# Recognizing a helical patch on a Mut7-C RNase domain protein

The target was a Mut7-C RNase domain-containing protein from unclassified Acidobacteriota, and its partner was a 64-residue minibinder.

Target sequence: MGKVPSFAVDIMLGKLAKWLRLMGFDTFYSNTATDDFLMGLTLKEGRILLTRDRPLAVLLKTSAYFVQNIFLREQLIEVTARFQLQHFRLPRRCSICNGELASIKKTDAKEQAPPYVFQTRENFFRCQNCGKLYWEGTHIRHIKETISSTLKKVSDGKTISPGKDDE

Starting binder: GPFDFMKSYSLEELLDILQNNGVNIGINFAREMAERIRAAAEREGAPEAIRRLDRILDRIERAQ

Predicted complex (target, then binder):
Amino acid sequence: MGKVPSFAVDIMLGKLAKWLRLMGFDTFYSNTATDDFLMGLTLKEGRILLTRDRPLAVLLKTSAYFVQNIFLREQLIEVTARFQLQHFRLPRRCSICNGELASIKKTDAKEQAPPYVFQTRENFFRCQNCGKLYWEGTHIRHIKETISSTLKKVSDGKTISPGKDDE
Amino acid sequence: GPFDFMKSYSLEELLDILQNNGVNIGINFAREMAERIRAAAEREGAPEAIRRLDRILDRIERAQ
Repeated sequence: MGKVPSFAVDIMLGKLAKWLRLMGFDTFYSNTATDDFLMGLTLKEGRILLTRDRPLAVLLKTSAYFVQNIFLREQLIEVTARFQLQHFRLPRRCSICNGELASIKKTDAKEQAPPYVFQTRENFFRCQNCGKLYWEGTHIRHIKETISSTLKKVSDGKTISPGKDDE
Repeated sequence: GPFDFMKSYSLEELLDILQNNGVNIGINFAREMAERIRAAAEREGAPEAIRRLDRILDRIERAQ
């Protein structure tokens, strides 16, 4: 009921998982997790399993979603539209460990940030769990703009297929 | 198999999982879980778990 969904992601969708974390969504991913572990975790924690294993997606019904697109950009658009994730804020979660990010003062980033980044960026974030430093780069900005533009066109009544292959 | 994940959970955890997911995961999968939960409850001598299981199944069946 207005709850933000939580995800579990199969081994084949690791890049998608990292971006969902950056968009602020609690997303479990491990490159060593078995299907048994993912099923149990999905069901016990009330997650949605994102997978390209069709038999598994069919088995779990609404607790799973078969990701149709094979390329990352289209997968992001597909999942964002399917689960209405348009109200995201980059960056919100650590792409490495899924921990929450906190905004920090620029002066607190001085020793950790590469010198060029420190000289040219003003907004820094740090993972509260693992301590990894983040800042908004051009790549993140382009992805954010692409997703927002696509979802805005859908909201304005224009129909856009978010990367489906079989129109 | 598809039910091997159940080995990692206690009887009470499995009842919680079925109660919270049974309508969402499809009736055939829910029934298969219930059969395995019943067998485990019988082995443990837990009649209250069987009564809870029956209430959960009744709710799931009615939601179909």

The target's site comprised a helical face bearing D36, M39, G40, L43 and K44, a hydrophobic stretch at V58 to L60, and loop residues G46 and K61 to S63. At the outset, binder F5, Y9, I17 and F29 lay against this surface, binder E13 formed a salt bridge with target K44, and binder N21 and N24 supplied hydrogen bonds.

All structures and outcomes here were computed, and none came from an experiment. Each round was compared with the baseline, the best design up to that point.

## The binder's loops and first helix

Carrying Y9->L and G26->N, the binder of round 1 was predicted to bind more strongly than the starting design. Y9 had packed on target G40 and K44 and hydrogen-bonded to the G40 backbone, whereas leucine only grazed K44. In the other loop, G26 had merely brushed target K61, but asparagine packed on target L59 and made a backbone-to-backbone hydrogen bond with it. That attachment may have outweighed the lost contacts. Both replacements entered the baseline.

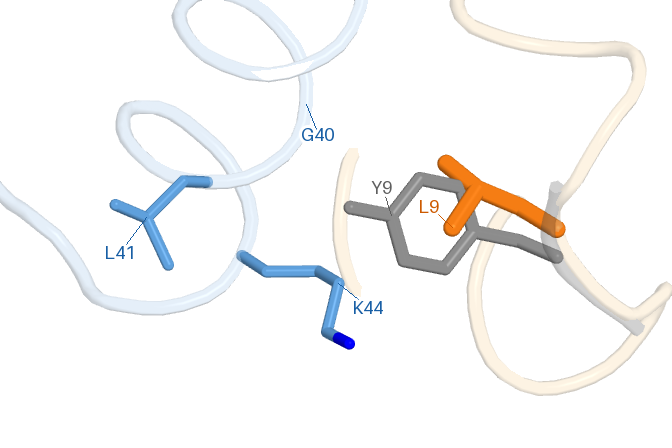
Y9->L near target G40, L41 and K44, with the old side chain gray, the new one orange and target residues blue. Each close-up shows one of several predicted models, with close polar atoms joined by dashes; the description keeps to bonds found in a majority of the models.

In round 2, the bottom line on P2->V and F5->N was much poorer predicted binding. No reliable pose emerged. P2 had only skimmed target M39 and L59, while F5 had covered D36, M39, G40 and L43. Exchanging that broad nonpolar ring for a small amide was the likelier cause.

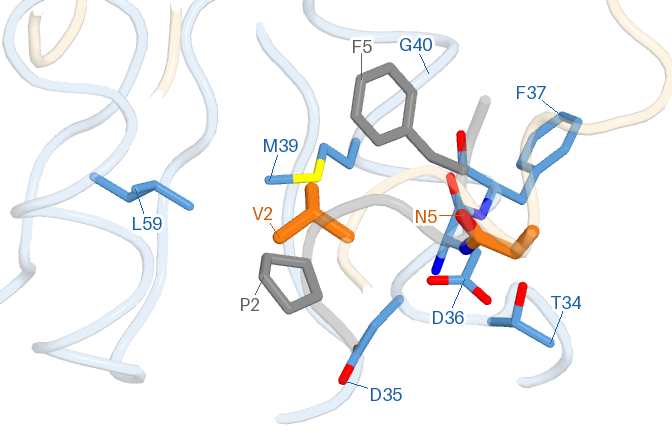
F5->N and P2->V, laid onto the earlier pose, near target D36, M39, G40 and L59.

Round 3 put F5->V and L9->Y in the binder, for a far weaker predicted interaction. Valine packed on target D36 and F37 but no longer on M39, G40 or L43. Tyrosine rested on target K44 and binder P2 gained packing on M39, apparently too little compensation. Hydrophobicity without the ring's reach seemed insufficient at position 5.

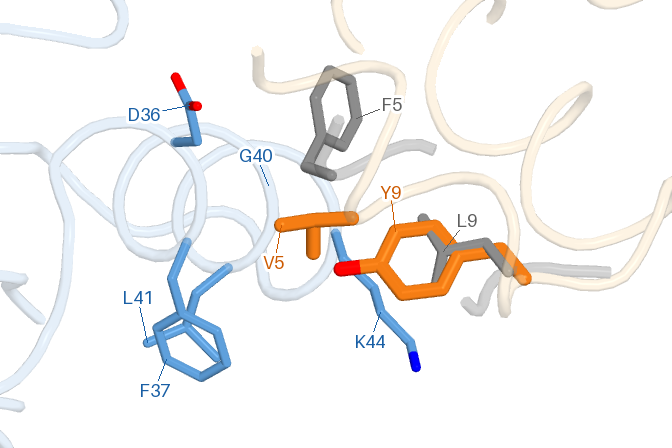
F5->V and L9->Y near target D36, F37, G40 and K44, with the old binder laid onto the new pose.

The F5->R and I17->Y variant of round 4 was expected to lose much of its affinity. The complex could not be modelled with confidence. Arginine brought a charge to the largely nonpolar patch under F5, and tyrosine added bulk where I17 had fitted against target L43 and K44. Either could have been disruptive.

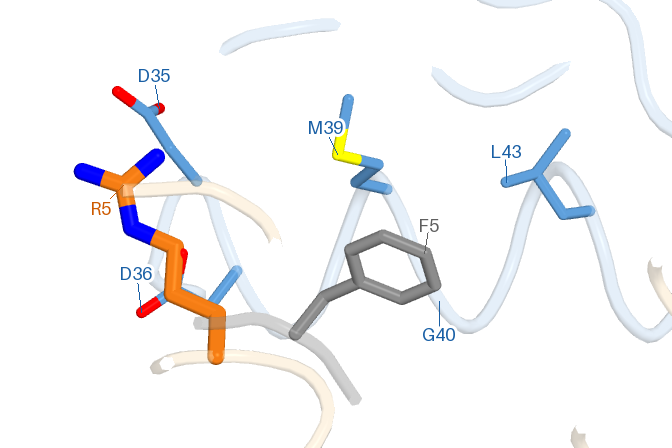
F5->R, laid onto the earlier pose, near target D36, M39, G40 and L43.

## The hydrophobic patch and its polar borders

With P2->R and F29->H in round 5, the binder was probably far weaker, according to the prediction. Its placement became uncertain. F29, in the third helix, had packed on target M39 and L59, which P2 touched lightly. A more polar ring and a charged arginine plausibly made poor partners for these greasy side chains.

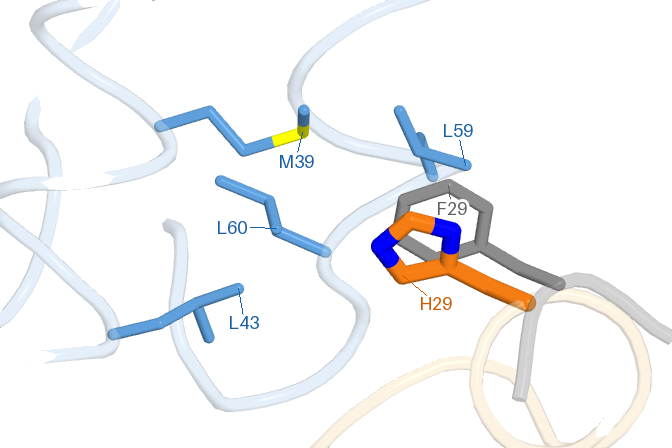
F29->H near target M39, L43, L59 and L60.

For D4->E and L9->A, the computed verdict in round 6 was poorer binding. D4 had sat near the like charge of target D36. Glutamate packed on D36 and gained a backbone hydrogen bond to it, but remained negative. Alanine lost leucine's light touch on target K44. Binder F5 also traded its D36 packing for a backbone hydrogen bond, and the E13 salt bridge disappeared, suggesting a looser hold on this helix.

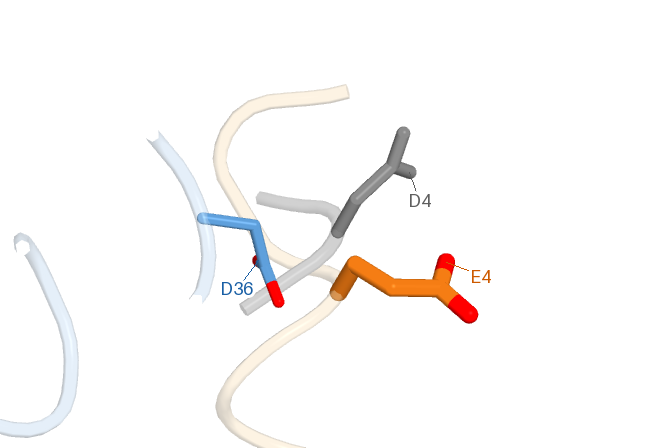
D4->E beside target D36.

D4->K and N24->Q in round 7 gave a binder predicted to be on par with the baseline. Lysine removed the like-charge pairing and packed on target D36. Glutamine lost the backbone hydrogen bond that N24 had made with target T62 and only brushed L60 to S63. A gain and a loss may have cancelled, and neither replacement was kept.

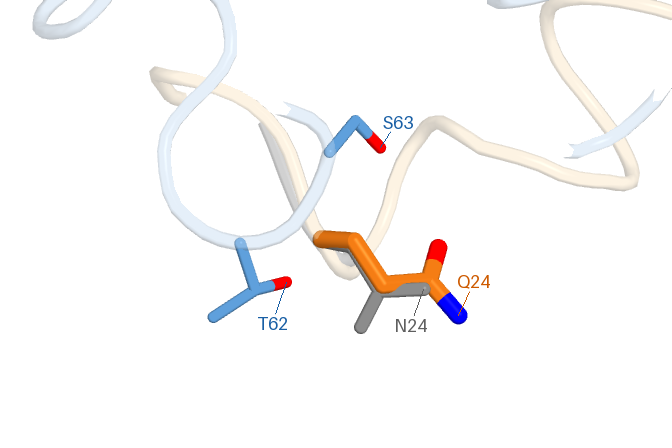
N24->Q beside target T62 and S63.

Round 8's variant, D4->E with F5->N, was predicted to lose affinity sharply. It found no dependable pose. The negative charge near target D36 remained, while the ring covering M39, G40 and L43 was gone. The resemblance to round 2, with a different accompanying replacement, pointed toward F5->N.

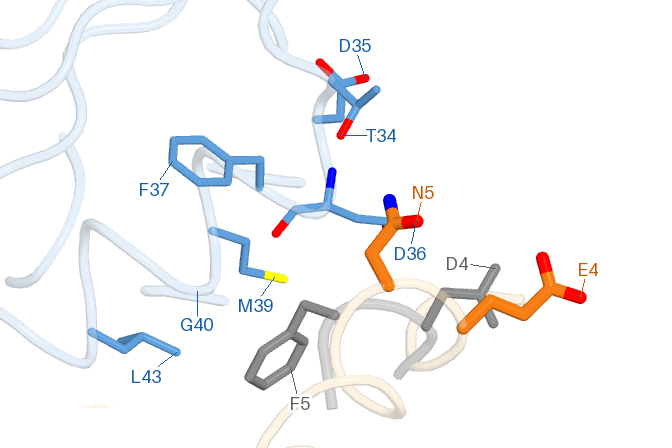
F5->N and D4->E, laid onto the earlier pose, near target D36, M39, G40 and L43.

## The second helix and its neighbors

Carrying N21->Q and E44->Q, the round 9 binder was modelled as stronger than the baseline. Glutamine 21 kept the packing on target L43 but gave up asparagine's hydrogen bond to its backbone. Binder position 44, in the third helix, made no steady contact before or after. Meanwhile, binder N24 gained a hydrogen bond to target T62 and a backbone pairing with S63, so the benefit may have been indirect. Both replacements were carried forward.

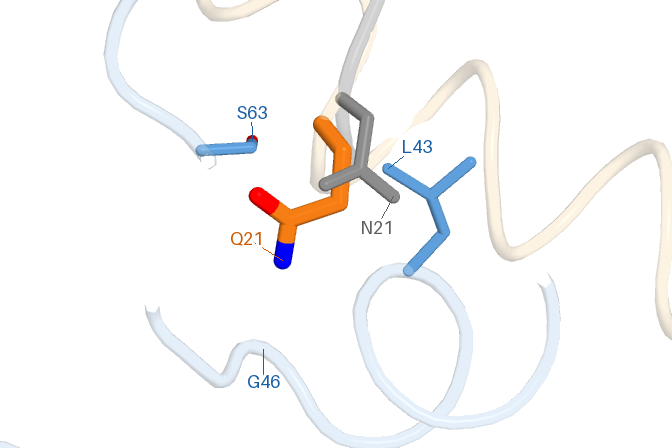
N21->Q near target L43, G46 and S63.

The bottom line on D4->F and V23->F in round 10 was a steep fall in predicted binding. No convincing complex was obtained. D4 had been close to target D36, and V23 had just reached target K61. Large rings may have crowded these polar margins, but the light original contacts did not explain the size of the loss.

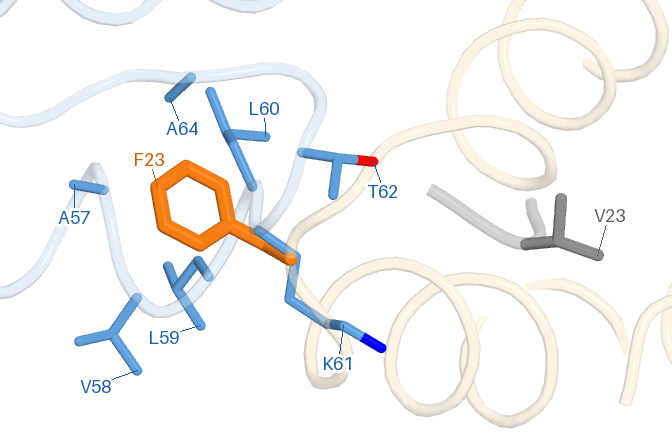
V23->F, laid onto the earlier pose, near target L59, L60, K61 and T62.

F5->G and E13->R in round 11 made for a much poorer binder by prediction. The binding mode was left unresolved. Glycine removed the side chain that had packed on target D36, M39 and L43, and it tends to destabilize helices. Arginine put a positive charge where E13 had paired with the positive target K44.

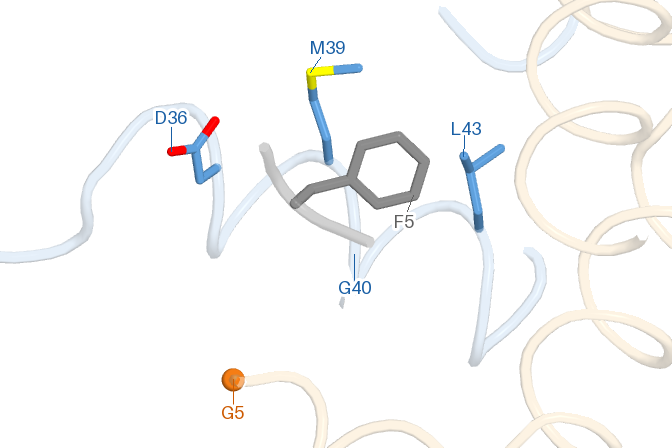
F5->G, laid onto the earlier pose, near target D36, M39, G40 and L43.

In round 12, the E13->D and N24->E variant was computed to lose a great deal of affinity. Aspartate preserved the salt bridge and packed on target K44, and glutamate retained the hydrogen bonds to target T62 and S63, although the pose shifted. These contacts did not account for the loss. The shorter reach at position 13 or the new charge at 24 might have contributed.

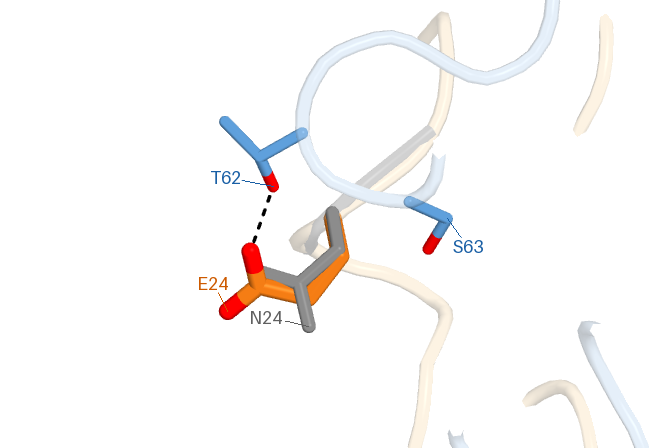
N24->E beside target T62 and S63.

## Around target G40 and L59

With D4->N and L9->F in round 13, the binder was expected to hold the target more tightly. Asparagine only grazed target D36 and removed the like-charge pairing. Leucine had by then been packing on target K44 alone, while phenylalanine covered G40 as well. Glycine leaves a helix surface open for a flat ring to approach, so both changes could have helped. The pair joined the baseline.

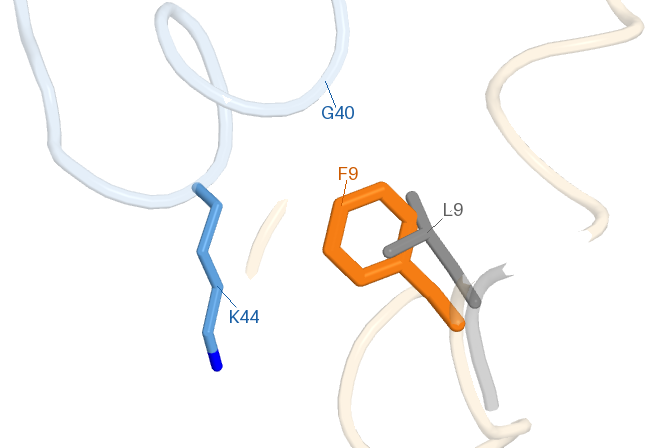
L9->F beside target G40 and K44.

For F9->M and N24->D, round 14 returned much poorer predicted binding. Methionine kept the packing on target G40 but lost K44. Aspartate maintained the hydrogen bonds to target T62 and S63. Together with round 12, this suggested that an acid at position 24 was costly even with those bonds intact, though neither round tested it alone.

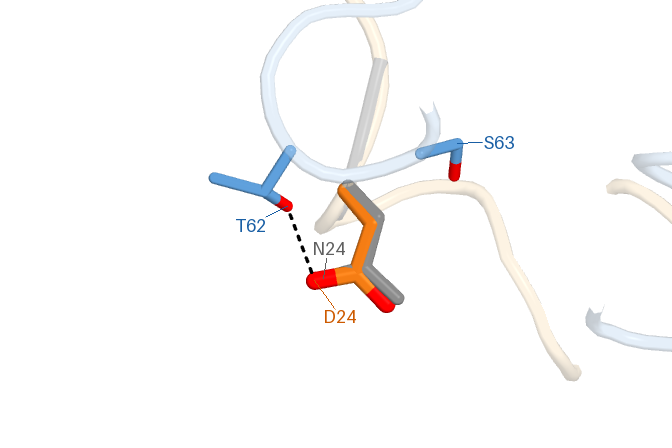
N24->D beside target T62 and S63.

F5->H and F9->Q in round 15 left a binder likely to be far weaker in the modelled comparison. It could not be placed reliably. Both phenylalanines had packed on target G40, with F5 extending over M39 and L43 and F9 over K44. Their polar substitutes presumably covered this surface less favorably.

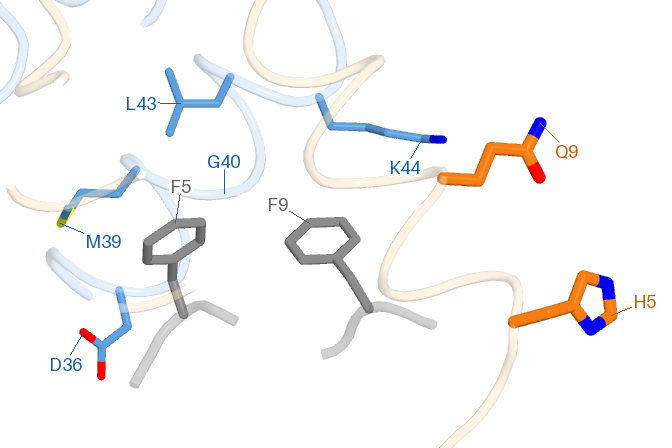
F5->H and F9->Q, laid onto the earlier pose, near target M39, G40, L43 and K44.

The P2->W and F5->L variant in round 16 was predicted to suffer a large loss of affinity. Its pose was uncertain. Tryptophan added bulk where proline had skimmed target M39 and L59. Leucine was nonpolar, but lacked the flat face that F5 had laid across target D36 to L43, again hinting that shape mattered.

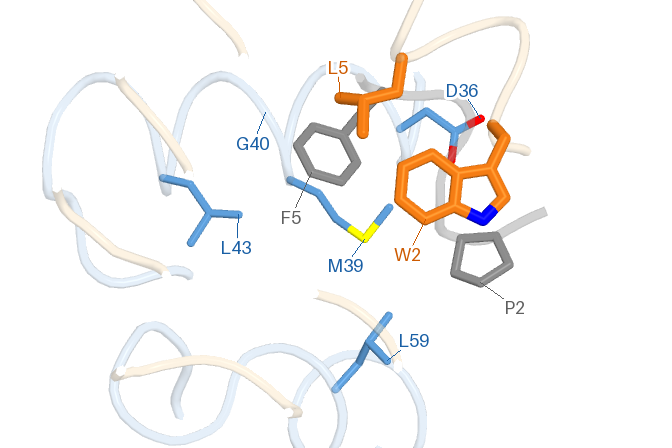
F5->L and P2->W near target D36, M39, G40, L43 and L59.

Carrying F9->L and F29->A, the round 17 binder was computed to be much weaker. Leucine kept target K44 but lost G40, and alanine kept target L59 but lost M39. Binder F5 also came off target L43. New backbone hydrogen bonds from binder F3, N4 and F5 to target D36 apparently could not make up for the missing nonpolar packing.

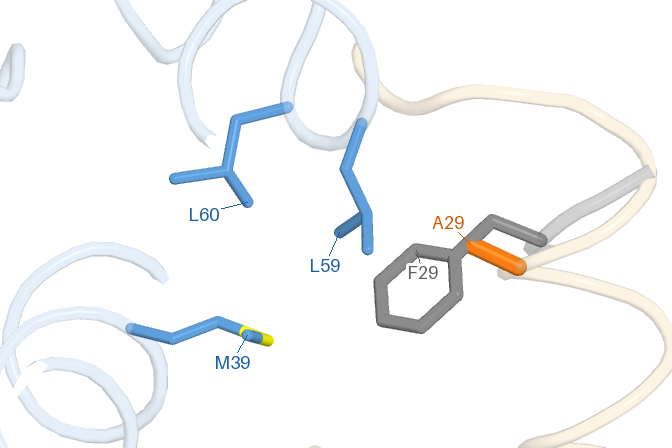
F29->A near target M39, L59 and L60.

In round 18, the bottom line on F5->Y and I17->N was far poorer predicted binding. No trustworthy pose was found. Tyrosine preserved the ring but added a hydroxyl that may have been hard to accommodate near target M39 and L43. Asparagine removed the nonpolar side chain that had packed on target L43 and K44, which could equally have been responsible.

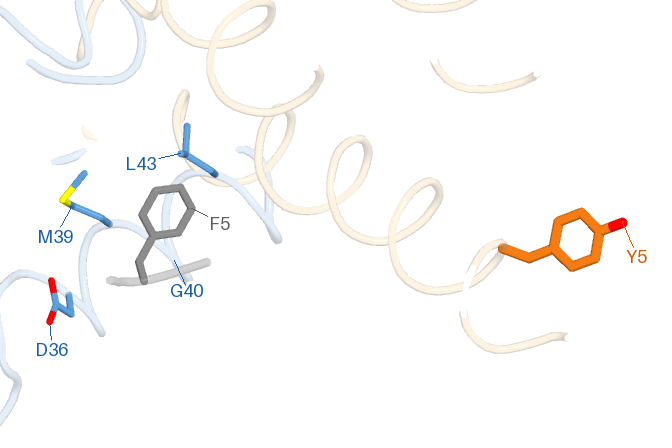
F5->Y, laid onto the earlier pose, near target D36, M39, G40 and L43.

## The interface as a whole

The best design came from round 13 and differed from the start by D4->N, Y9->F, N21->Q, G26->N and E44->Q. It was predicted to bind far better than the starting binder, with a confidently modelled interface.

Final binder: GPFNFMKSFSLEELLDILQNQGVNININFAREMAERIRAAAERQGAPEAIRRLDRILDRIERAQ

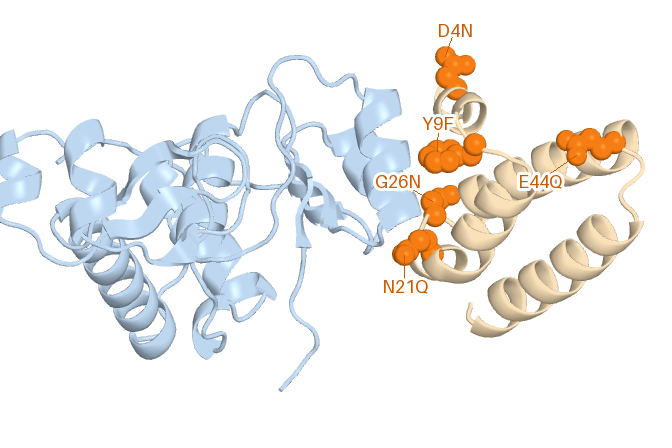
The final complex, with the target pale blue, the binder pale orange and side chains that differ from the start as orange spheres.

Because replacements always came in pairs, the preferences at single positions remained inferences. The predictions favored a nonpolar center, with binder F5 across target D36, M39, G40 and L43, F9 on G40 and K44, I17 on L43 and K44, and F29 on M39 and L59. Binder Q21 and I25 extended the packing to target L43 and L60, respectively.

At the borders, the predictions favored binder E13 paired with target K44, and neutral amides at binder positions 4, 24 and 26. N24 hydrogen-bonded to target T62 and S63, N26 paired with the L59 backbone, and the V23 backbone bonded to target K61. They weighed against any tested substitute for F5, smaller or more polar residues in place of F9 and F29, polar residues at 17, acids at 4 and 24, and added bulk at 2 and 23.